Nanobody design review: WYL domain-containing protein

The target is a WYL domain-containing protein from unclassified Chitinophagaceae, possibly a single domain of it.

Target sequence: MHLEFSRMVQFSLLVKAGNRVREFNFRKLRNPGEEQLTVNVCDERGDRILFDMHKRDGNWRIAAAGLPPWITQSEEQIRSAVEQELTRW

Starting nanobody, numbered sequentially along the chain: QVQLVESGGGLVQAGGSLRLSCAASGFTFRDHVMAWYRQAPGKEREWVAAIGRASDLTKYADSVKGRFTISRDNAKNTVYLQMNSLKPEDTAVYYCYVDVYGDYWGQGTQVTVSA

Co-folded model of the target and the binder:
Amino acid sequence: MHLEFSRMVQFSLLVKAGNRVREFNFRKLRNPGEEQLTVNVCDERGDRILFDMHKRDGNWRIAAAGLPPWITQSEEQIRSAVEQELTRW
Amino acid sequence: QVQLVESGGGLVQAGGSLRLSCAASGFTFRDHVMAWYRQAPGKEREWVAAIGRASDLTKYADSVKGRFTISRDNAKNTVYLQMNSLKPEDTAVYYCYVDVYGDYWGQGTQVTVSA
């Protein structure tokens, strides 16, 4: 039995979205088999934007509508960074 | 009001090193991502490195990976850029940057790398 079986895992990643680098903060509940991340990122006004990502067909995808373009247009960069980080576990 | 003041630029031979500093004030420094950008003559300003709130959360442009190191000292409200193995292509004005309800830039510090 893994010590991480029922634990929340938190990590942060710097993602370049256009001409700016932002800190995205991730929470992943339950491991293994967990296919959801809760994500927050601070916008230019200092407000936290909260959204989910789900893993579908082997790829992490944003699972929310109405997000600013600098988040939605960065989905590939966010996904790549998440997959790279989770591989290191 | 947000202020960023860069220092440490100068003239150095290729292969040499410089350490840039950026003193920050007017915001809660420890709560913000800090970054370095540079602008060579006739080119657009380009991102070089960023550091998250945790000092070990860093990211670099491919052109500087392995040669440049960004760091921060939250007690001194200062972000640093250690530049090693400098190349003539690194010649630029280097700017400290933060996003605190808008973009804020320092005045810049000139780095010149001679062949």
């Amino acid at each position: 039995m893994h010590l991480e079986f029922s634990r929340m895992v938190q990590f942060s990643l710097l993602v370049k979205a256009g001409n700016r680098v932002r800190e995205f903060n991730f929470r992943k509940l339950r491991n293994p088999g967990e296919e959801q991340l809760t994500v927050n990122v601070c916008d230019e006004r200092g407000d936290r934007i909260l959204f989910d990502m789900h893993k579908r067909d082997g790829n992490w995808r944003i699972a929310a509508a109405g997000l600013p373009p600098w988040i939605t247009q960065s989905e590939e960069q966010i996904r790549s960074a998440v997959e790279q980080e989770l591989t290191r576990w | 009001q947000v202020q960023l003041v860069e220092s440490g630029g100068g003239l150095v031979q290729a292969g040499g090193s410089l350490r840039l500093s950026c003193a920050a004030s007017g915001f809660t420094f420890r709560d913000h991502v800090m970054a370095w950008y540079r602008q060579a003559p006739g080119k657009e300003r380009e991102w070089v490195a960023a550091i998250g709130r945790a000092s070990d959360l860093t990211k670099y442009a491919d052109s500087v990976k392995g040669r440049f190191t960004i760091s921060r000292d939250n007690a001194k409200n200062t972000v640093y850029l250690q530049m090693n193995s400098l190349k003539p292509e690194d010649t630029a004005v280097y700017y400290c940057y933060v996003d605190v309800y808008g973009d804020y830039w320092g005045q810049g510090t000139q780095v010149t790398v001679s062949a």

Nothing here is measured in a lab; every structure and outcome is a computed prediction.

Candidate 1. L57Y with T58L leaves the nanobody a much weaker predicted binder. In CDR2, Leu57 packs against the target's strand residues Ser12, Leu14 and Glu23, while Thr58 only grazes Leu14. The variant cannot be placed reliably on the target. A tyrosine ring may be too large for the leucine's site, but either mutation could be responsible.

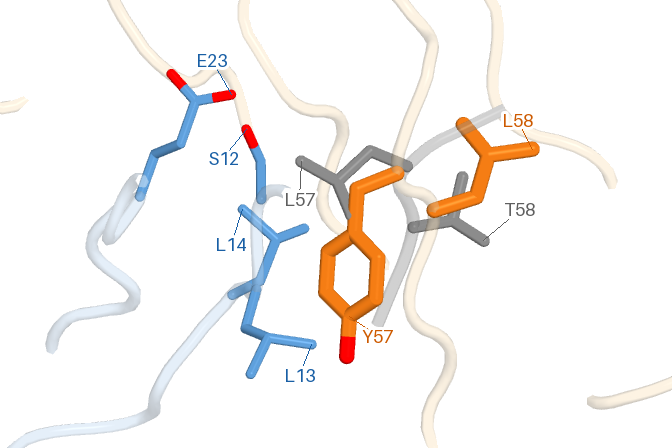
L57Y and T58L near target Ser12, Leu13, Leu14 and Glu23, with old side chains gray, new ones orange and target residues blue. In every panel, a dashed line is a polar contact in that particular model; the discussion ignores those that don't recur across predictions.

Candidate 2. The model says K59L strengthens the interface. This CDR2 position packs against the target's Leu14 both before and after the mutation. Leucine probably suits that hydrophobic neighbor better than a lysine ending in a charge. K59L is carried forward.

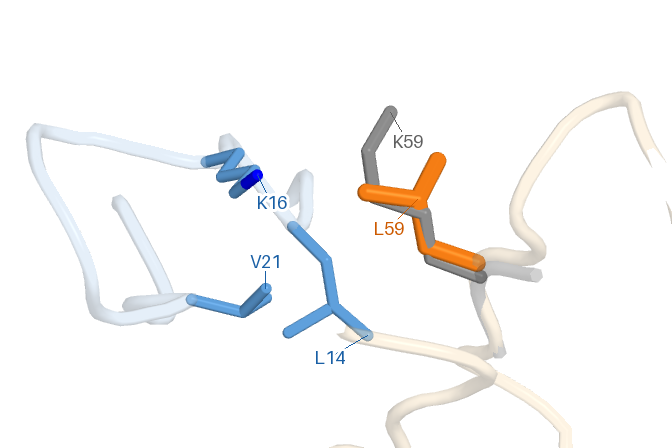
K59L with target Leu14, Lys16 and Val21.

Candidate 3. I51V with L57M is predicted to hurt binding. In CDR2 of the best design so far, Ile51 just brushes the target's Leu14, and Leu57 lies against Ser12, Leu13, Leu14 and Glu23. No dependable binding mode emerges for the variant. Both mutations keep hydrophobic character, which suggests that shape matters here, though their effects cannot be separated.

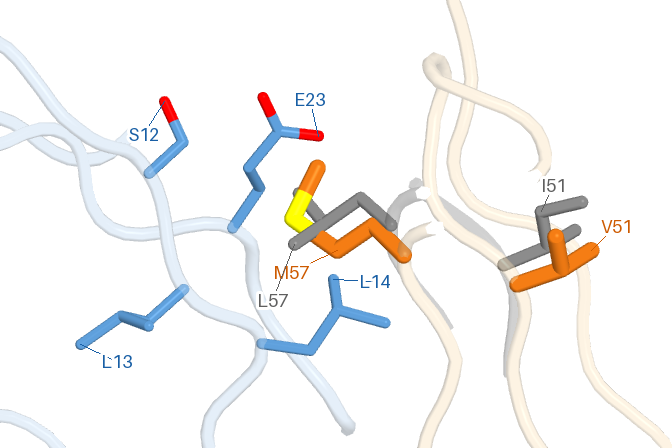
L57M and I51V with target Ser12, Leu13, Leu14 and Glu23.

Candidate 4. D103Y sharply weakens predicted binding. Asp103 in CDR3 forms a salt bridge with the target's Arg20, and the tyrosine variant has no convincing docked position. Losing the charge need not be the cause, since a bulky ring may simply fit poorly beside the arginine.

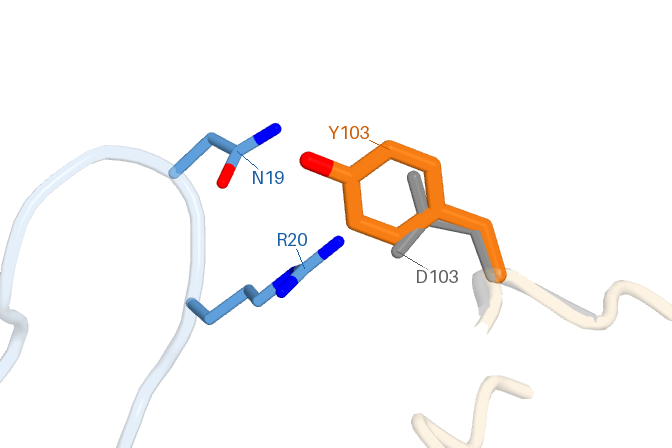
D103Y laid onto the earlier design's pose, with target Asn19 and Arg20.

Candidate 5. The D99E variant looks, in the model, like a better binder than the best design so far. Asp99 in CDR3 forms salt bridges with the target's Arg20 and Arg22. The longer Glu99 keeps only the Arg22 bridge and packs against the target's Glu44, close to a like charge. Extra reach may improve the geometry, but the contacts do not explain the gain. D99E is kept.

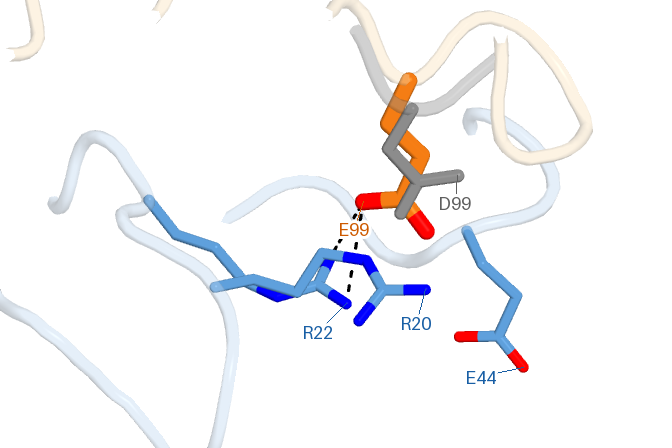
D99E with target Arg20, Arg22 and Glu44.

Candidate 6. A50R with L59G gives a far weaker predicted binder. In CDR2, Ala50 rests on the target's Val21, and Leu59 now covers both Leu14 and Val21. The model finds no trustworthy complex for the variant. Arginine brings bulk and charge to this hydrophobic patch while glycine strips away packing, and either could account for the loss.

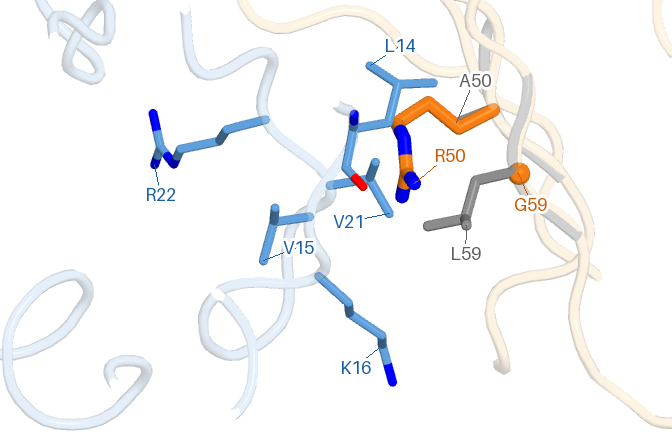
A50R and L59G laid onto the earlier design's pose, with target Leu14, Val15, Lys16, Val21 and Arg22.

Candidate 7. According to the model, L57D with D103K greatly weakens the interface. The mutations remove Leu57's packing on the target strands and Asp103's salt bridge with the target's Arg20, and the variant's placement is uncertain. Each could introduce repulsion, Asp57 with the target's Glu23 and Lys103 with Arg20.

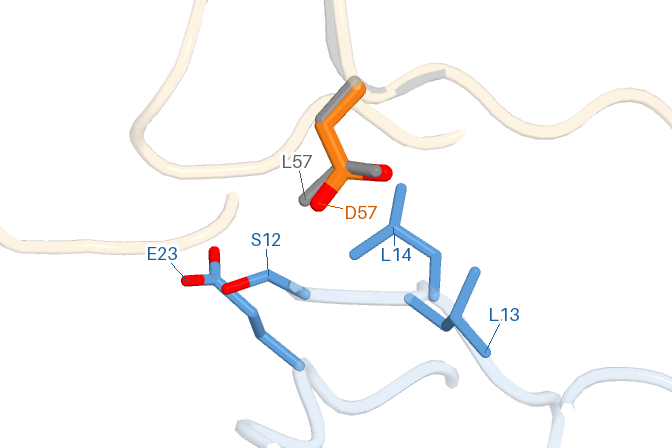
L57D laid onto the earlier design's pose, with target Ser12, Leu13, Leu14 and Glu23.

Candidate 8. G52S with L59K is computed to hurt binding badly. Gly52 in CDR2 lightly touches the target's Leu14 and Glu23, and Leu59 packs on Leu14 and Val21. The variant does not dock convincingly. Restoring lysine undoes an earlier gain, but the starting design docks with it, so crowding by Ser52 may also contribute.

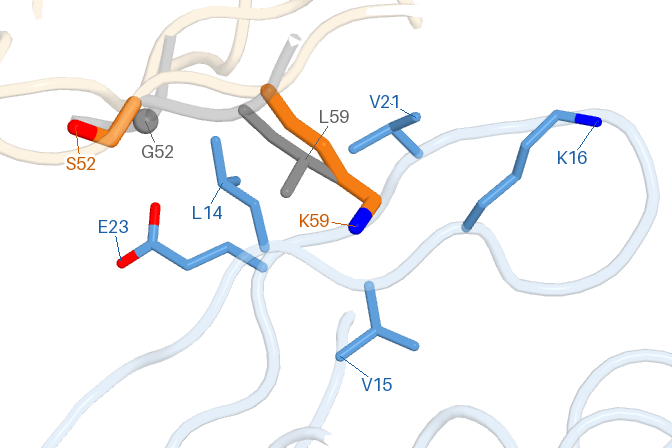
L59K and G52S with target Leu14, Val15, Lys16, Val21 and Glu23.

Candidate 9. L57E strongly reduces predicted binding. Glu57 keeps much of the leucine's packing and hydrogen-bonds to the backbone of the target's Leu13, but it puts a negative charge beside the target's Glu23. The binder's Glu99 gains a salt bridge with Arg20. However, its Arg53 stops packing on Glu23, its Tyr97 stops packing on Arg20, and its Gly102 loses a backbone hydrogen bond with the target's Glu44. Repulsion and poorer fit probably outweigh the new polar contacts.

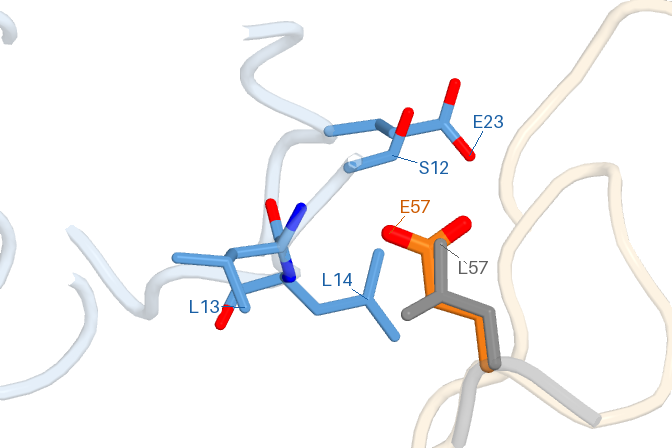
L57E with target Ser12, Leu13, Leu14 and Glu23.

Candidate 10. The G52V variant is modelled as a much worse binder than the best design so far. Gly52 sits at the edge of contact with the target's Leu14 and Glu23, and with valine no reliable complex forms. There may be no room for a side chain, or CDR2 may need a backbone shape that favors glycine.

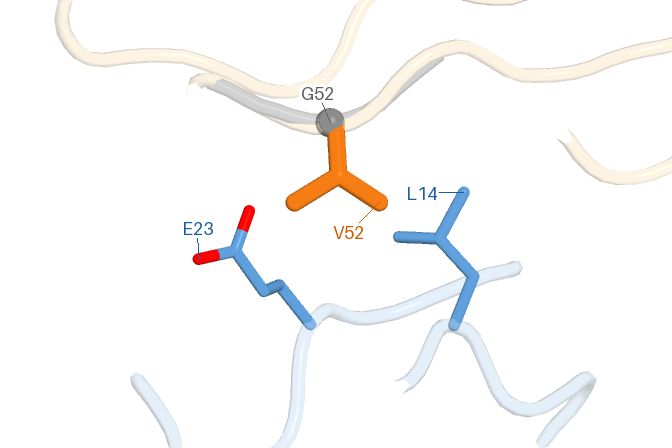
G52V laid onto the earlier design's pose, with target Leu14 and Glu23.

Candidate 11. I51W leaves the nanobody a weaker predicted binder. Like isoleucine, tryptophan makes only slight contact with the target's Leu14. The losses lie elsewhere: the binder's Arg53 gives up its hydrogen bond to the target's Asn25, Tyr97 its packing on Arg20, and Gly102 its backbone bond with Glu44. The large ring may disturb how CDR2 is supported and so shift the binder.

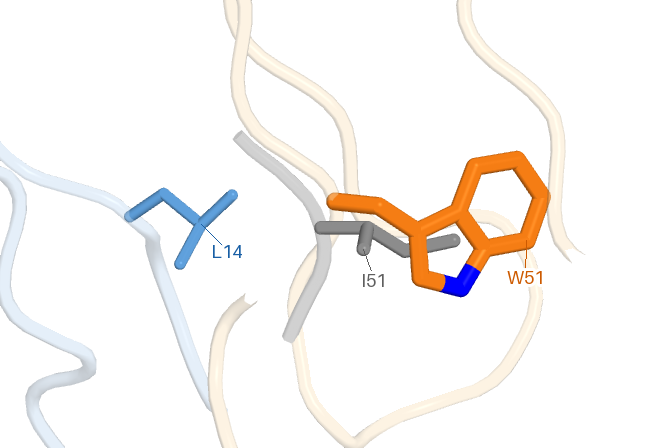
I51W with target Leu14.

Candidate 12. The model says L57I weakens the interface. Isoleucine still packs on the target's Ser12, Leu13 and Leu14 but no longer on Glu23, and the backbone bond between binder Gly102 and target Glu44 disappears. The two side chains are the same size, so branching closer to the backbone is the likely difficulty.

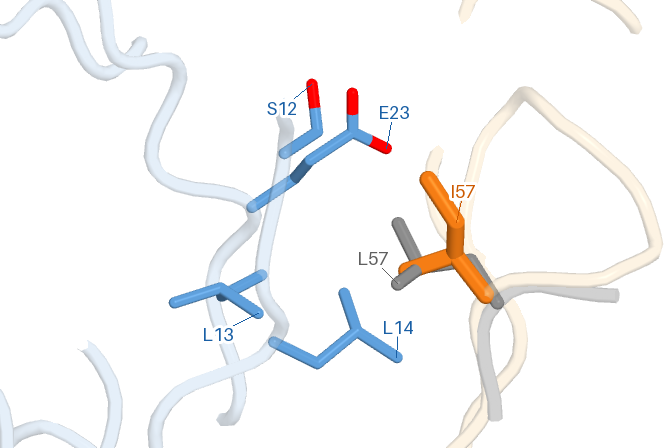
L57I with target Ser12, Leu13, Leu14 and Glu23.

Candidate 13. L57Y with Y101N is expected to hurt binding severely. Besides replacing Leu57 on the target strands, it changes Tyr101 in CDR3, which shares a backbone hydrogen bond with the target's Glu44 and packs on Arg45. The variant has no well-defined position on the target. L57Y also appears in candidate 1 and is the natural suspect, but it is never tested alone.

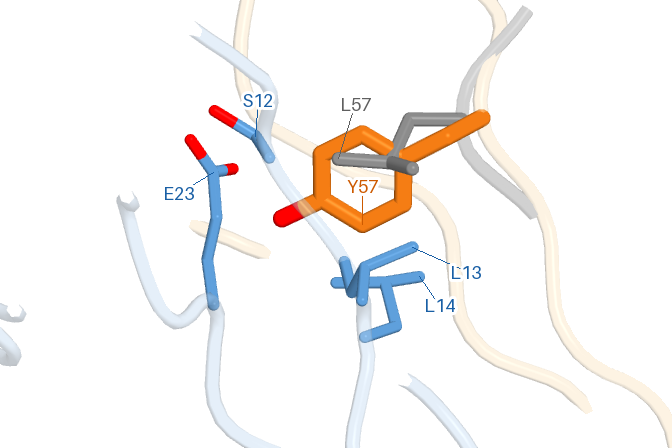
L57Y laid onto the earlier design's pose, with target Ser12, Leu13, Leu14 and Glu23.

Candidate 14. L59Y greatly weakens predicted binding. Leu59 fits against the target's Leu14 and Val21, whereas the tyrosine variant cannot be docked with confidence. The patch seems to prefer a compact aliphatic side chain to a broad, rigid ring.

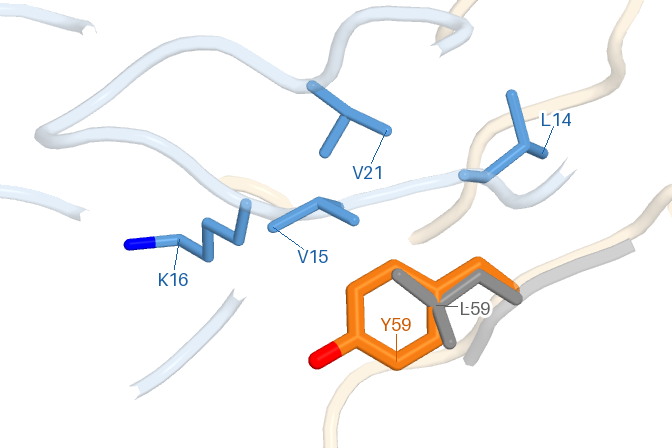
L59Y with target Leu14, Val15, Lys16 and Val21.

Candidate 15. The variant with F29V and D103S is predicted to bind better than the best design so far. Position 29 in CDR1 has no persistent target contact with either side chain. Ser103 gives up the aspartate's salt bridge with the target's Arg20, and the binder's Glu99 picks one up, while Tyr101 loses its backbone bond with the target's Glu44. The Asp103 bridge thus appears dispensable, although the contacts do not show which mutation helps. Both are carried forward.

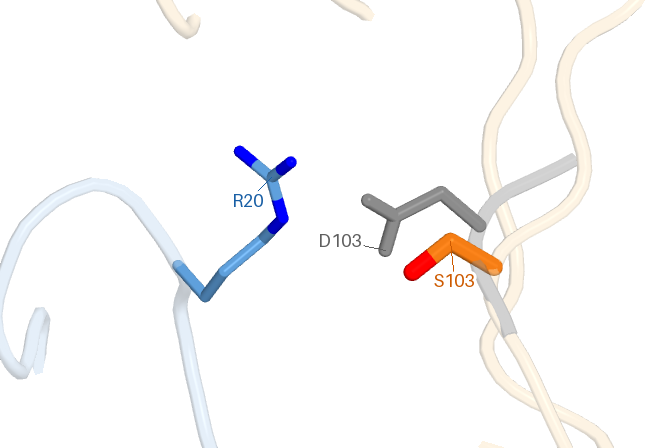
D103S with target Arg20.

Candidate 16. L59Y, now on the updated design, again gives a far weaker predicted binder. Leu59's packing on the target's Leu14 and Val21 is replaced by no credible binding mode. The same result on two backgrounds supports a local problem with accommodating the ring.

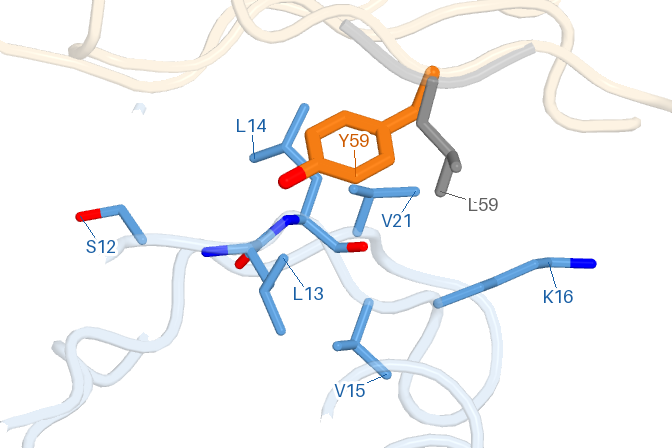
L59Y laid onto the earlier design's pose, with target Ser12, Leu13, Leu14, Val15, Lys16 and Val21.

Candidate 17. In the model, L57V weakens the interface substantially. Leucine spans the target's Ser12, Leu13, Leu14 and Glu23, but valine packs only on Leu14. The binder's Leu59 also loses the target's Val21, and Gly102 loses its backbone bond with Glu44. Valine is probably too short, and it shares isoleucine's early branching.

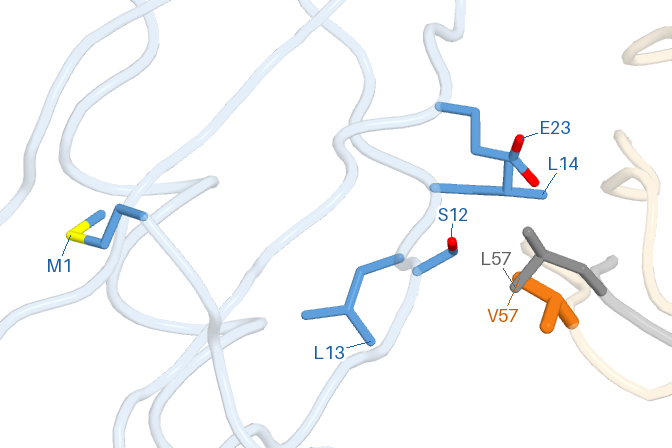
L57V with target Met1, Ser12, Leu13, Leu14 and Glu23.

Candidate 18. Y101H is predicted to help binding. At this stage Tyr101 in CDR3 only skims the target's loop residues Glu44 and Arg45. Histidine forms a hydrogen bond to the Arg45 backbone, though the binder's Glu99 loses its salt bridge with the target's Arg20. The smaller ring seems to place a polar group where the loop can use it. Y101H is kept.

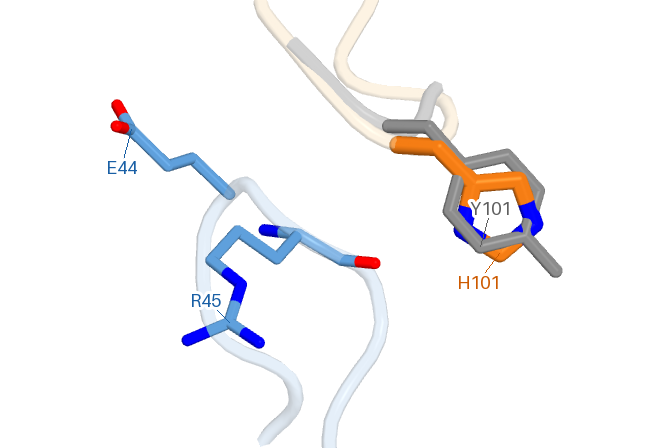
Y101H with target Glu44 and Arg45.

Candidate 18 is the best design overall, carrying F29V, K59L, D99E, Y101H and D103S. Its interface is modelled with confidence, and it is predicted to bind far better than the starting nanobody.

Final sequence: QVQLVESGGGLVQAGGSLRLSCAASGFTVRDHVMAWYRQAPGKEREWVAAIGRASDLTLYADSVKGRFTISRDNAKNTVYLQMNSLKPEDTAVYYCYVEVHGSYWGQGTQVTVSA

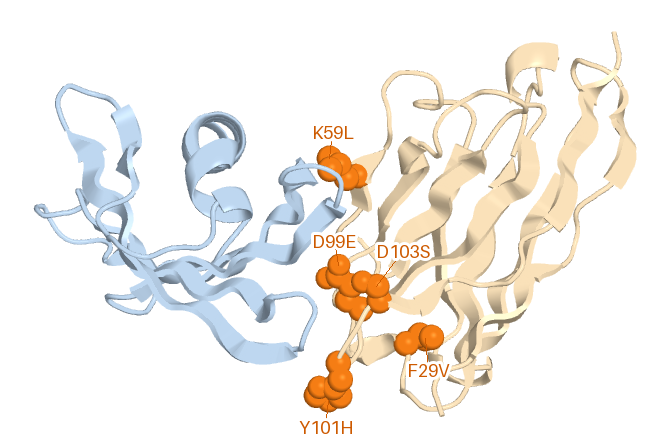
The final complex, with the target pale blue, the binder pale orange and side chains that differ from the start as orange spheres.

The predictions favor close-fitting hydrophobic cover for the target's Leu14 and Val21, supplied by the binder's Val33, Trp47, Ala50, Leu57 and Leu59. Leucine is preferred at both 57 and 59, and even isoleucine or valine at 57 loses ground. Gly52 and Ile51 are best retained despite their slight contact. Next to this patch, the binder's Arg53 provides a positive partner for the target's Glu23 and a hydrogen bond to Asn25.

On the polar side, the predictions favor glutamate at binder position 99 to pair with the target's Arg22, and histidine at 101 to bond with the Arg45 backbone, while Gly102 bonds with the Glu44 backbone. The target's Arg20 needs no salt bridge in the final model, where the binder's Tyr37, Tyr97 and Trp105 hold it through hydrogen bonds and packing. A small serine therefore serves at 103, though it is tested only alongside Val29.

The predictions argue against large rings at binder positions 51, 59 and 103, added bulk at 52, and a negative charge at 57 beside the target's Glu23. Tyrosine at 57 and arginine at 50 are also suspect, but that evidence comes only from paired mutations.